The target is a carrier domain-containing protein from Candidatus Woesebacteria.

Target sequence: MDETLNINKIKELLASQIGVEPEDIDEEDFFTEDLHMTPTDLTDFTNVLEKEGFNTAKVDFTEIETVGDLIEALFQHEELK

Starting nanobody, numbered sequentially along the chain: QVQLQESGGGLVQAGGSLRLSCAASGSISSFVLLGWYRQAPGKQRELVAVIVRRRIGYADSVKGRFTISRDNAKNTVYLQMDSLRPEDTAVYYCNAVKFSPHGEEYWGQGTQVTVSS

Here is the predicted structure of the unmutated complex.
Amino acid sequence: MDETLNINKIKELLASQIGVEPEDIDEEDFFTEDLHMTPTDLTDFTNVLEKEGFNTAKVDFTEIETVGDLIEALFQHEELK
Amino acid sequence: QVQLQESGGGLVQAGGSLRLSCAASGSISSFVLLGWYRQAPGKQRELVAVIVRRRIGYADSVKGRFTISRDNAKNTVYLQMDSLRPEDTAVYYCNAVKFSPHGEEYWGQGTQVTVSS
């Protein structure tokens, strides 16, 4: 199985949730200031991601500000020291 | 269109080391994900190591033996493979994913690593 993180799917799901085109979402967009998402919107989006098969166990929107932060959290591998 | 080209594969005895390189034809600083996958004969392709923004991840089977790194100035991703085992024998593929404007995924052609016992 291909374990590659599917960026296009994440962009499509988020774009659908907030009513924009996937191409309008940038990695550095803030969920609140740039995408105008409320805490309820963010919770709803987490449920959408889980339904589509993403592992959201480590997603904490109190620590996630930008779309890029979410991408990083969804792909949760630890650095070796 | 970004092209990825792996190099550094070859035949090595168990316990040995190899360093794989993945040279990109364009800037790698714009990619949200840079990684290495491998596929052994008769098996599914599996993730080996990955850089996602500021985080690095490894498959459990290679932790402590493999190290992924990047050199943005040279547009190159590396995989340092130490303490190689026969089960590391596979074709290793470089992978990169852009975020904007489209989430496009790029793959290299692969480089063969063969570890003899």
């Amino acid at each position: 199985m291909d374990e590659t993180l599917n960026i296009n799917k994440i962009k499509e799901l988020l774009a659908s949730q907030i009513g924009v085109e996937p191409e309008d979402i940038d990695e550095e967009d803030f969920f609140t200031e740039d995408l105008h998402m409320t805490p309820t919107d963010l919770t709803d989006f987490t449920n959408v991601l889980e339904k589509e098969g993403f592992n959201t166990a480590k997603v904490d929107f109190t620590e996630i500000e930008t779309v890029g932060d979410l991408i990083e959290a969804l792909f949760q591998h630890e650095e070796l020291k | 269109q970004v092209q990825l080209q792996e190099s550094g594969g070859g035949l090595v005895q168990a316990g040995g080391s190899l360093r794989l390189s993945c040279a990109a034809s364009g800037s790698i600083s714009s990619f949200v994900l840079l990684g290495w996958y491998r596929q052994a004969p008769g098996k599914q392709r599996e993730l080996v190591a990955v850089i996602v923004r500021r985080r690095i991840g490894y498959a459990d089977s290679v932790k402590g033996r493999f190290t992924i790194s990047r050199d943005n100035a040279k547009n190159t991703v590396y995989l340092q493979m130490d303490s190689l085992r026969p089960e590391d024998t596979a074709v290793y593929y470089c992978n990169a994913v852009k975020f904007s404007p489209h989430g496009e995924e790029y793959w290299g052609q692969g480089t063969q690593v063969t570890v003899s016992s």

All structures and binding effects described here are computed, not measured.

## Round 1: G57 and V97

Problem: What happens when the binder takes G57->L in CDR2 and V97->I in CDR3?

Solution: The pair ranks worse than the starting design, which remains the parent. G57 only grazes target H77, while V97 rests against target I7. The variant has no reliable predicted pose. Both substitutions add bulk, so crowding is possible, but neither can be singled out.

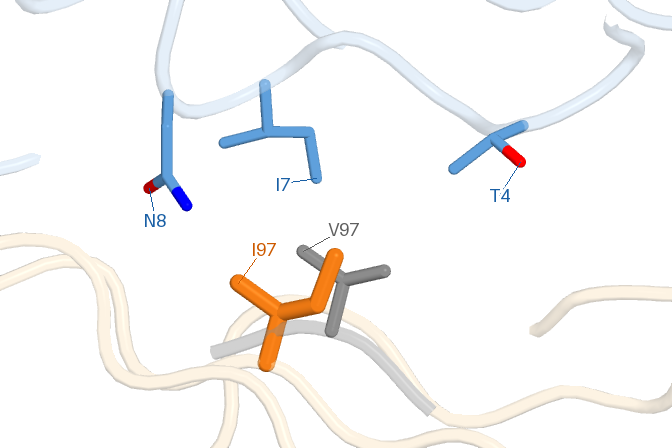
V97->I near target T4, I7 and N8, with the old side chain in gray, the new one in orange and target residues in blue. Throughout, dashed lines are the polar contacts of just the one model drawn; some don't hold up in repeat predictions, and the text doesn't count them.

## Round 2: S100

Problem: How does the CDR3 substitution S100->G fare?

Solution: It is computed to be unfavorable, and the parent keeps serine. S100 hydrogen-bonds to target D26. Glycine has no hydroxyl to offer and makes a loop more flexible, either of which might explain why the variant's placement becomes uncertain.

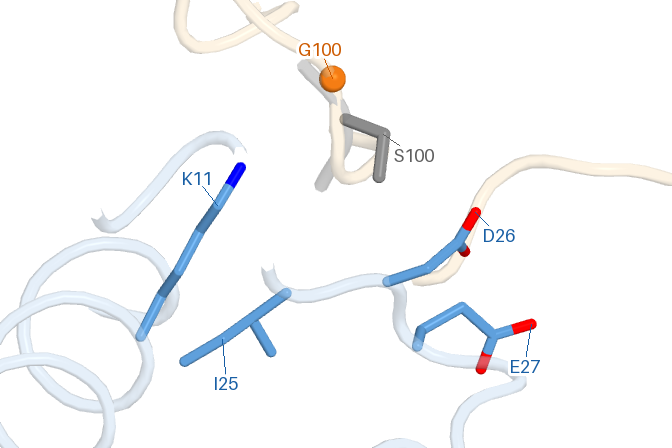
S100->G beside target K11, I25, D26 and E27.

## Round 3: V52

Problem: What does V52->T do in CDR2?

Solution: The variant underperforms in silico and is dropped. Binder V52 lies against target F75. Threonine has nearly the same shape but trades a methyl for a hydroxyl, probably a poor match for an aromatic neighbor. No dependable pose emerges to check this.

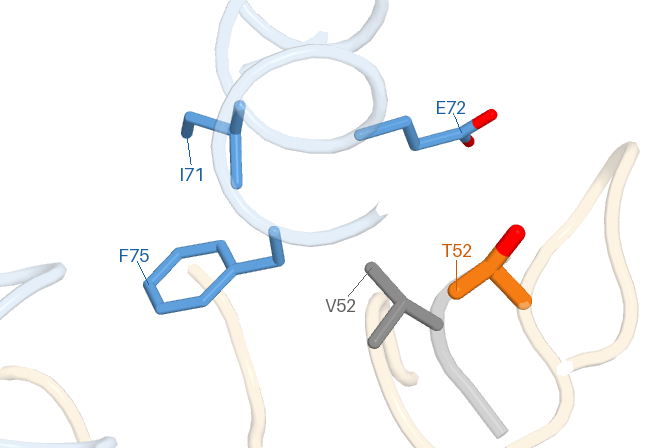
V52->T with target I71, E72 and F75.

## Round 4: F99

Problem: What is the effect of F99->I in CDR3?

Solution: Isoleucine is predicted to impair binding, so F99 stays. The phenylalanine reaches target I7, K11, I25, D26, E27, V67 and I71, and its backbone hydrogen-bonds to K11. A smaller, branched side chain probably cannot cover the same surface as the flat ring, though the variant's pose is too uncertain to tell.

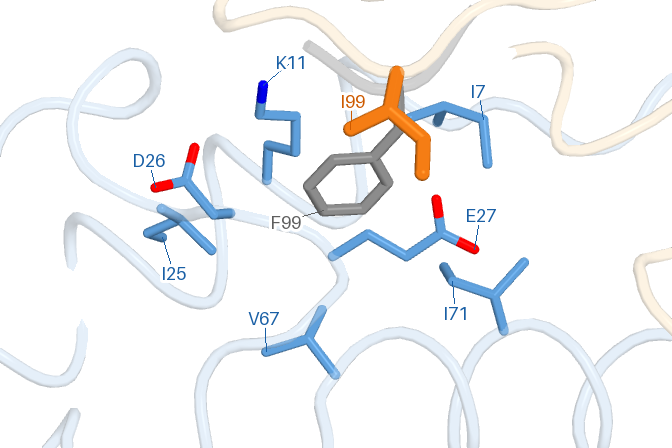
F99->I, laid onto the parent's pose, among target I7, K11, I25, D26, E27, V67 and I71.

## Round 5: V52

Problem: How does V52->W compare with the parent?

Solution: It ranks worse and is set aside. Tryptophan could in principle stack with target F75, which the valine touches, but the prediction settles on no clear arrangement. Taken with the threonine result, this suggests that position 52 suits a side chain that is both compact and nonpolar.

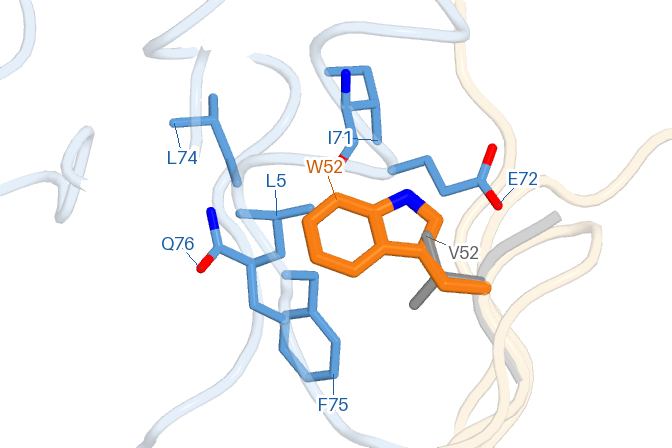
V52->W, laid onto the parent's pose, near target L5, I71, E72, L74, F75 and Q76.

## Round 6: R53

Problem: What follows from R53->N in CDR2?

Solution: The substitution is computed to be unfavorable, and the parent is unchanged. Binder R53 forms salt bridges with target E27, E28, D69 and E72, hydrogen-bonds to the backbone of G68, and leans on G68 and E72. Short, neutral asparagine has neither the reach nor the charge for this acidic cluster, a likely reason the variant cannot be placed with confidence.

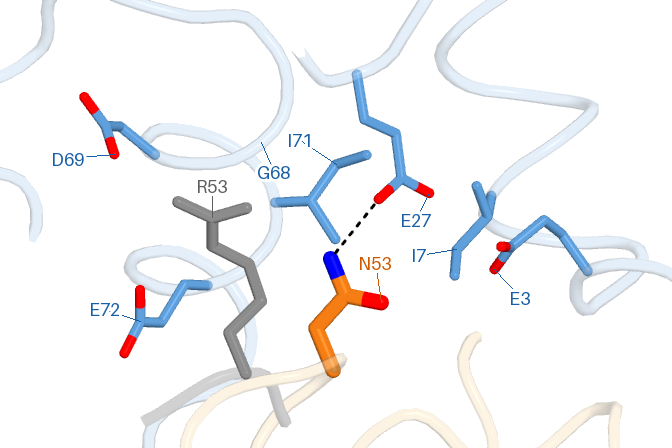
R53->N with target E3, I7, E27, G68, D69, I71 and E72.

## Round 7: R55

Problem: Does R55->F in CDR2 help or hurt?

Solution: It is predicted to improve binding, and the variant becomes the parent. R55 touches target E72 without forming a salt bridge. Phenylalanine keeps that contact and extends to F75 and Q76 on the same helix. The wider contact, including an aromatic partner, seems to outweigh the loss of a hydrogen bond between binder Y37 and target T4.

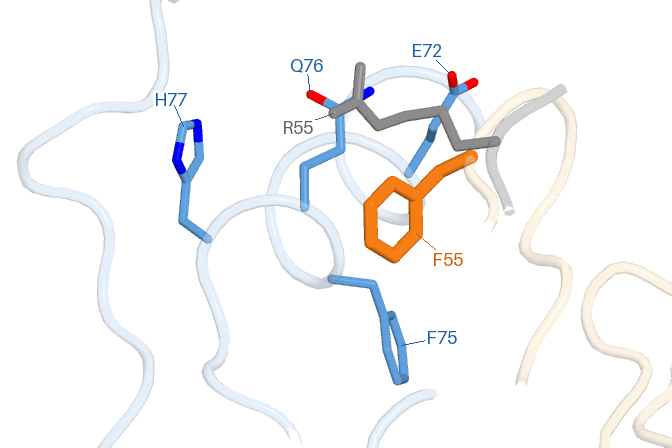
R55->F beside target E72, F75, Q76 and H77.

## Round 8: R53

Problem: How does the new parent respond to R53->Y?

Solution: The variant ranks far worse, so arginine stays. Tyrosine is long and can donate a hydrogen bond, but it cannot replace the salt bridges to target E27, E28, D69 and E72, and no trustworthy pose is found. As with asparagine, the missing positive charge is the likely cause.

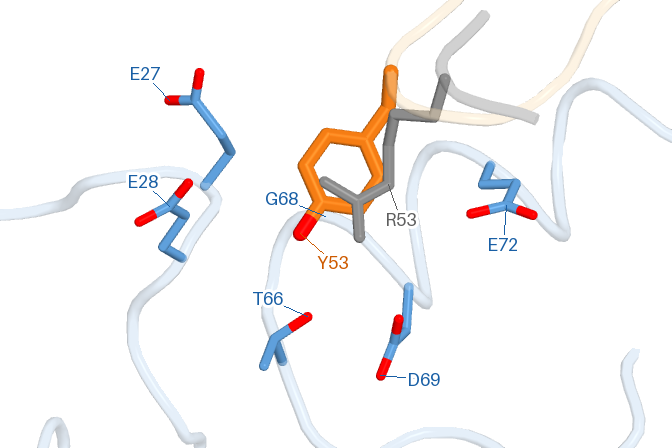
R53->Y near target E27, E28, T66, G68, D69 and E72.

## Round 9: E105

Problem: What comes of E105->I in CDR3?

Solution: The ranking is essentially unchanged, and the parent keeps E105. The glutamate hydrogen-bonds to target T4, whereas isoleucine makes no lasting contact with the target. That bond apparently contributes little.

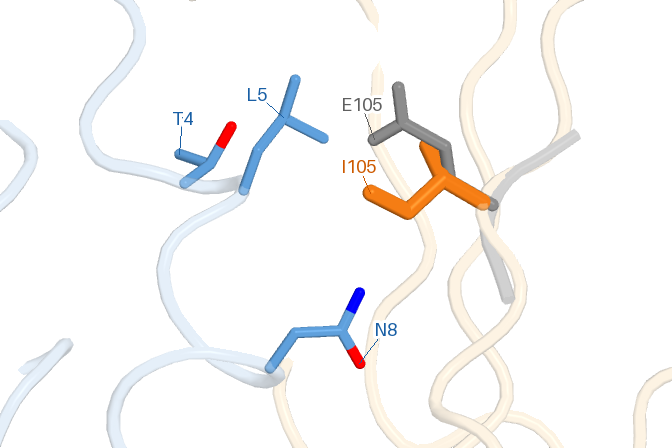
E105->I with target T4, L5 and N8.

## Round 10: V50 and Y58

Problem: How do V50->Y and Y58->M fare together in CDR2?

Solution: They underperform in silico, and neither is kept. In the parent, both residues merely brush target L80. Y50 now lies against F75 and hydrogen-bonds to its backbone, while M58 has no consistent partner. Elsewhere, binder L33 gains contact with target E3, binder E105 rests on T4, and the backbone of binder F55 hydrogen-bonds to E72. These mostly added contacts do not explain the decline, and the two substitutions cannot be judged separately.

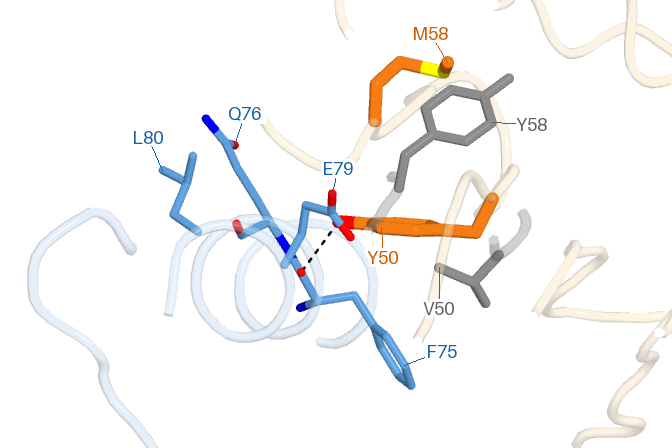
V50->Y and Y58->M near target F75, Q76, E79 and L80.

## Round 11: V32 and V50

Problem: What about V32->I in CDR1 together with V50->I in CDR2?

Solution: This pair outperforms the parent in silico, and both substitutions carry forward. Position 32 keeps its contact with target E27 and trades I7 for I71. Position 50 goes from skimming L80 to resting on F75, although binder V52 loses touch with I71. An extra carbon at each site plausibly improves the fit to these hydrophobic residues, but the credit belongs to the pair.

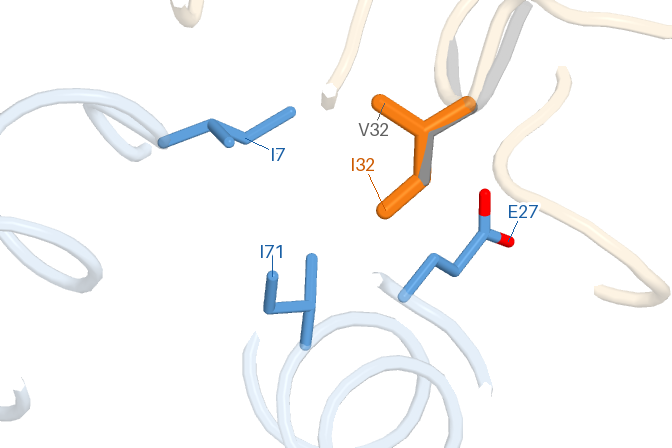
V32->I with target I7, E27 and I71.

## Round 12: L33 and E105

Problem: What is the result of combining L33->H in CDR1 with E105->Y in CDR3?

Solution: The combination is computed to be strongly unfavorable and is discarded. In this parent, L33 sits against target F75, and E105 has no stable contact. Histidine would put polar atoms at a hydrophobic contact, and tyrosine might crowd its surroundings. With both changed and the pose unresolved, these remain guesses.

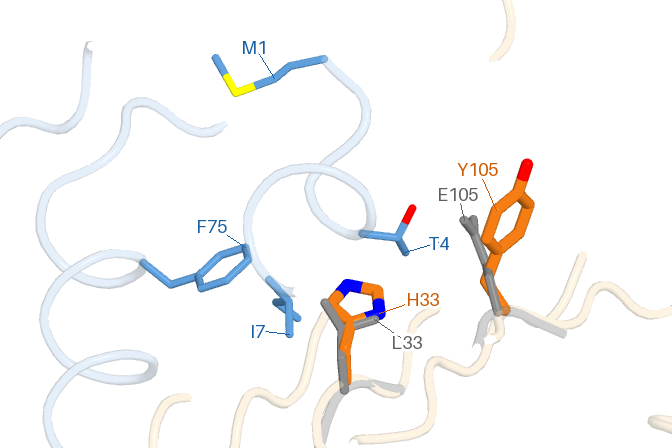
L33->H and E105->Y near target M1, T4, I7 and F75.

## Round 13: G103

Problem: How does G103->I in CDR3 turn out?

Solution: It ranks better and becomes the parent. Glycine offers a backbone hydrogen bond to target N8, while isoleucine instead nestles against N8 and K11. Even polar residues have carbon-rich surfaces, such as lysine's long stem, that a nonpolar group can cover. Neighboring contacts shift too: binder L33 reaches target E3, binder Y37 hydrogen-bonds to E3, and binder V97 moves from I7 to T4. The gain may reflect a better overall fit along this helix.

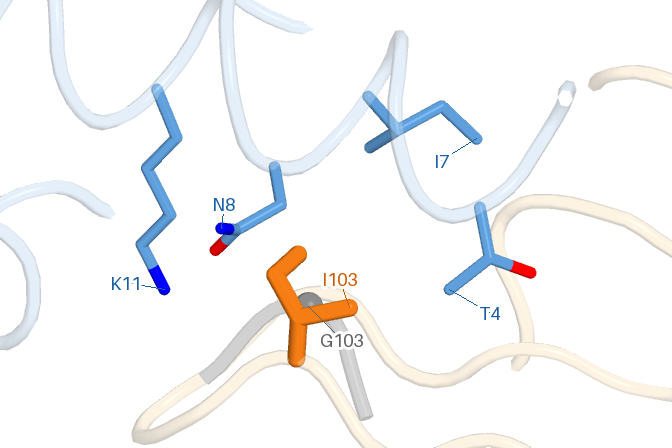
G103->I beside target T4, I7, N8 and K11.

## Round 14: F55 and H102

Problem: What happens with F55->N in CDR2 plus H102->N in CDR3?

Solution: The pair is predicted to impair binding, and the parent stands. N55 touches target E72 and hydrogen-bonds to its backbone, but gives up the ring's contacts with F75 and Q76. H102 rests on target E23, whereas N102 only skims E23 and K11. Binder L33 also loses F75, and binder R45 loses M1. Reduced packing is a plausible cause, though it cannot be pinned on one substitution.

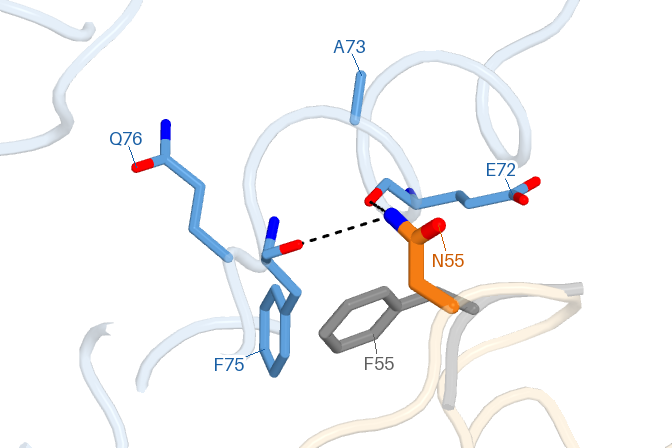
F55->N with target E72, A73, F75 and Q76.

## Round 15: P101

Problem: What does P101->M do in CDR3?

Solution: Methionine underperforms in silico, so proline stays. M101 keeps the backbone hydrogen bond to target K11 and adds contact with E23. The backbone bond to K11 from binder F99 gives way to one from S100, and the backbone of binder F55 gains a bond to E72. These contacts give no clear reason for the decline. Proline's rigid ring may help hold the loop in shape.

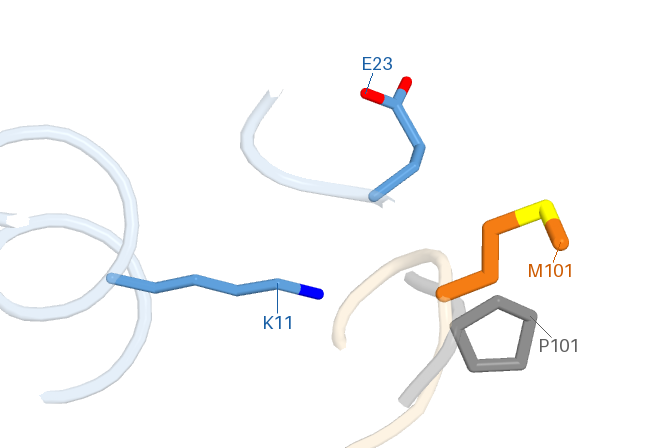
P101->M near target K11 and E23.

## Round 16: R53 and F99

Problem: How does R53->H in CDR2 fare alongside F99->L in CDR3?

Solution: The variant ranks far worse and is not kept. H53 hydrogen-bonds to target E27 and touches E27, G68 and E72, but the salt bridges are gone. L99 retains the backbone bond to K11 and contact with K11, E27 and I71, while losing I7, I25, D26 and V67.

Elsewhere, binder I32, V52 and F55 pick up target I7, I71 and E72, respectively, and binder R45 and I50 lose M1 and L80. Both substitutions may contribute to the drop, since the earlier single changes at these positions also rank worse.

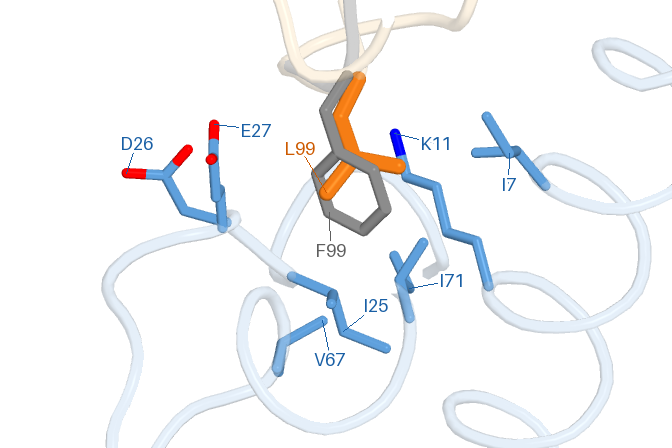
F99->L among target I7, K11, I25, D26, E27, V67 and I71.

## What the target wants

The best design is the round 13 variant, which carries V32->I, V50->I, R55->F and G103->I. It ranks far better than the start and has a confidently predicted interface.

Final sequence: QVQLQESGGGLVQAGGSLRLSCAASGSISSFILLGWYRQAPGKQRELVAIIVRRFIGYADSVKGRFTISRDNAKNTVYLQMDSLRPEDTAVYYCNAVKFSPHIEEYWGQGTQVTVSS

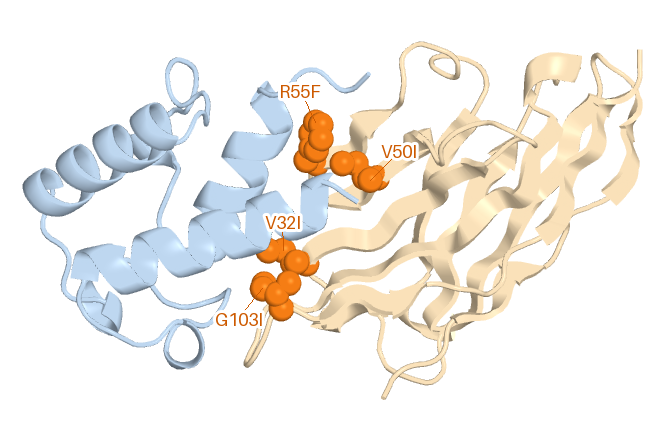
The final complex, with the target in pale blue, the binder in pale orange and side chains that differ from the start as orange spheres.

The predictions favor keeping two anchors. Binder R53 supplies a long, positive side chain to target E27, E28, D69 and E72, with neighboring R54 also bridging to D69 and E72. Binder F99 supplies a broad ring to the patch around target I7, I25, V67 and I71.

Around target F75, they favor nonpolar side chains of suitable size: leucine at binder position 33, compact valine at 52 and phenylalanine at 55. Isoleucines at 32 and 50 are favored as a pair. In CDR3, the preference is for S100 beside target D26, P101 beside K11, and isoleucine at 103 against N8 and K11. Position 105 accepts glutamate or isoleucine about equally.

The predictions argue against neutralizing binder R53, shrinking F99, making V52 polar or bulky, and loosening CDR3 at 100 or 101. Extra contacts alone are a poor guide, since some variants gain them and still rank worse.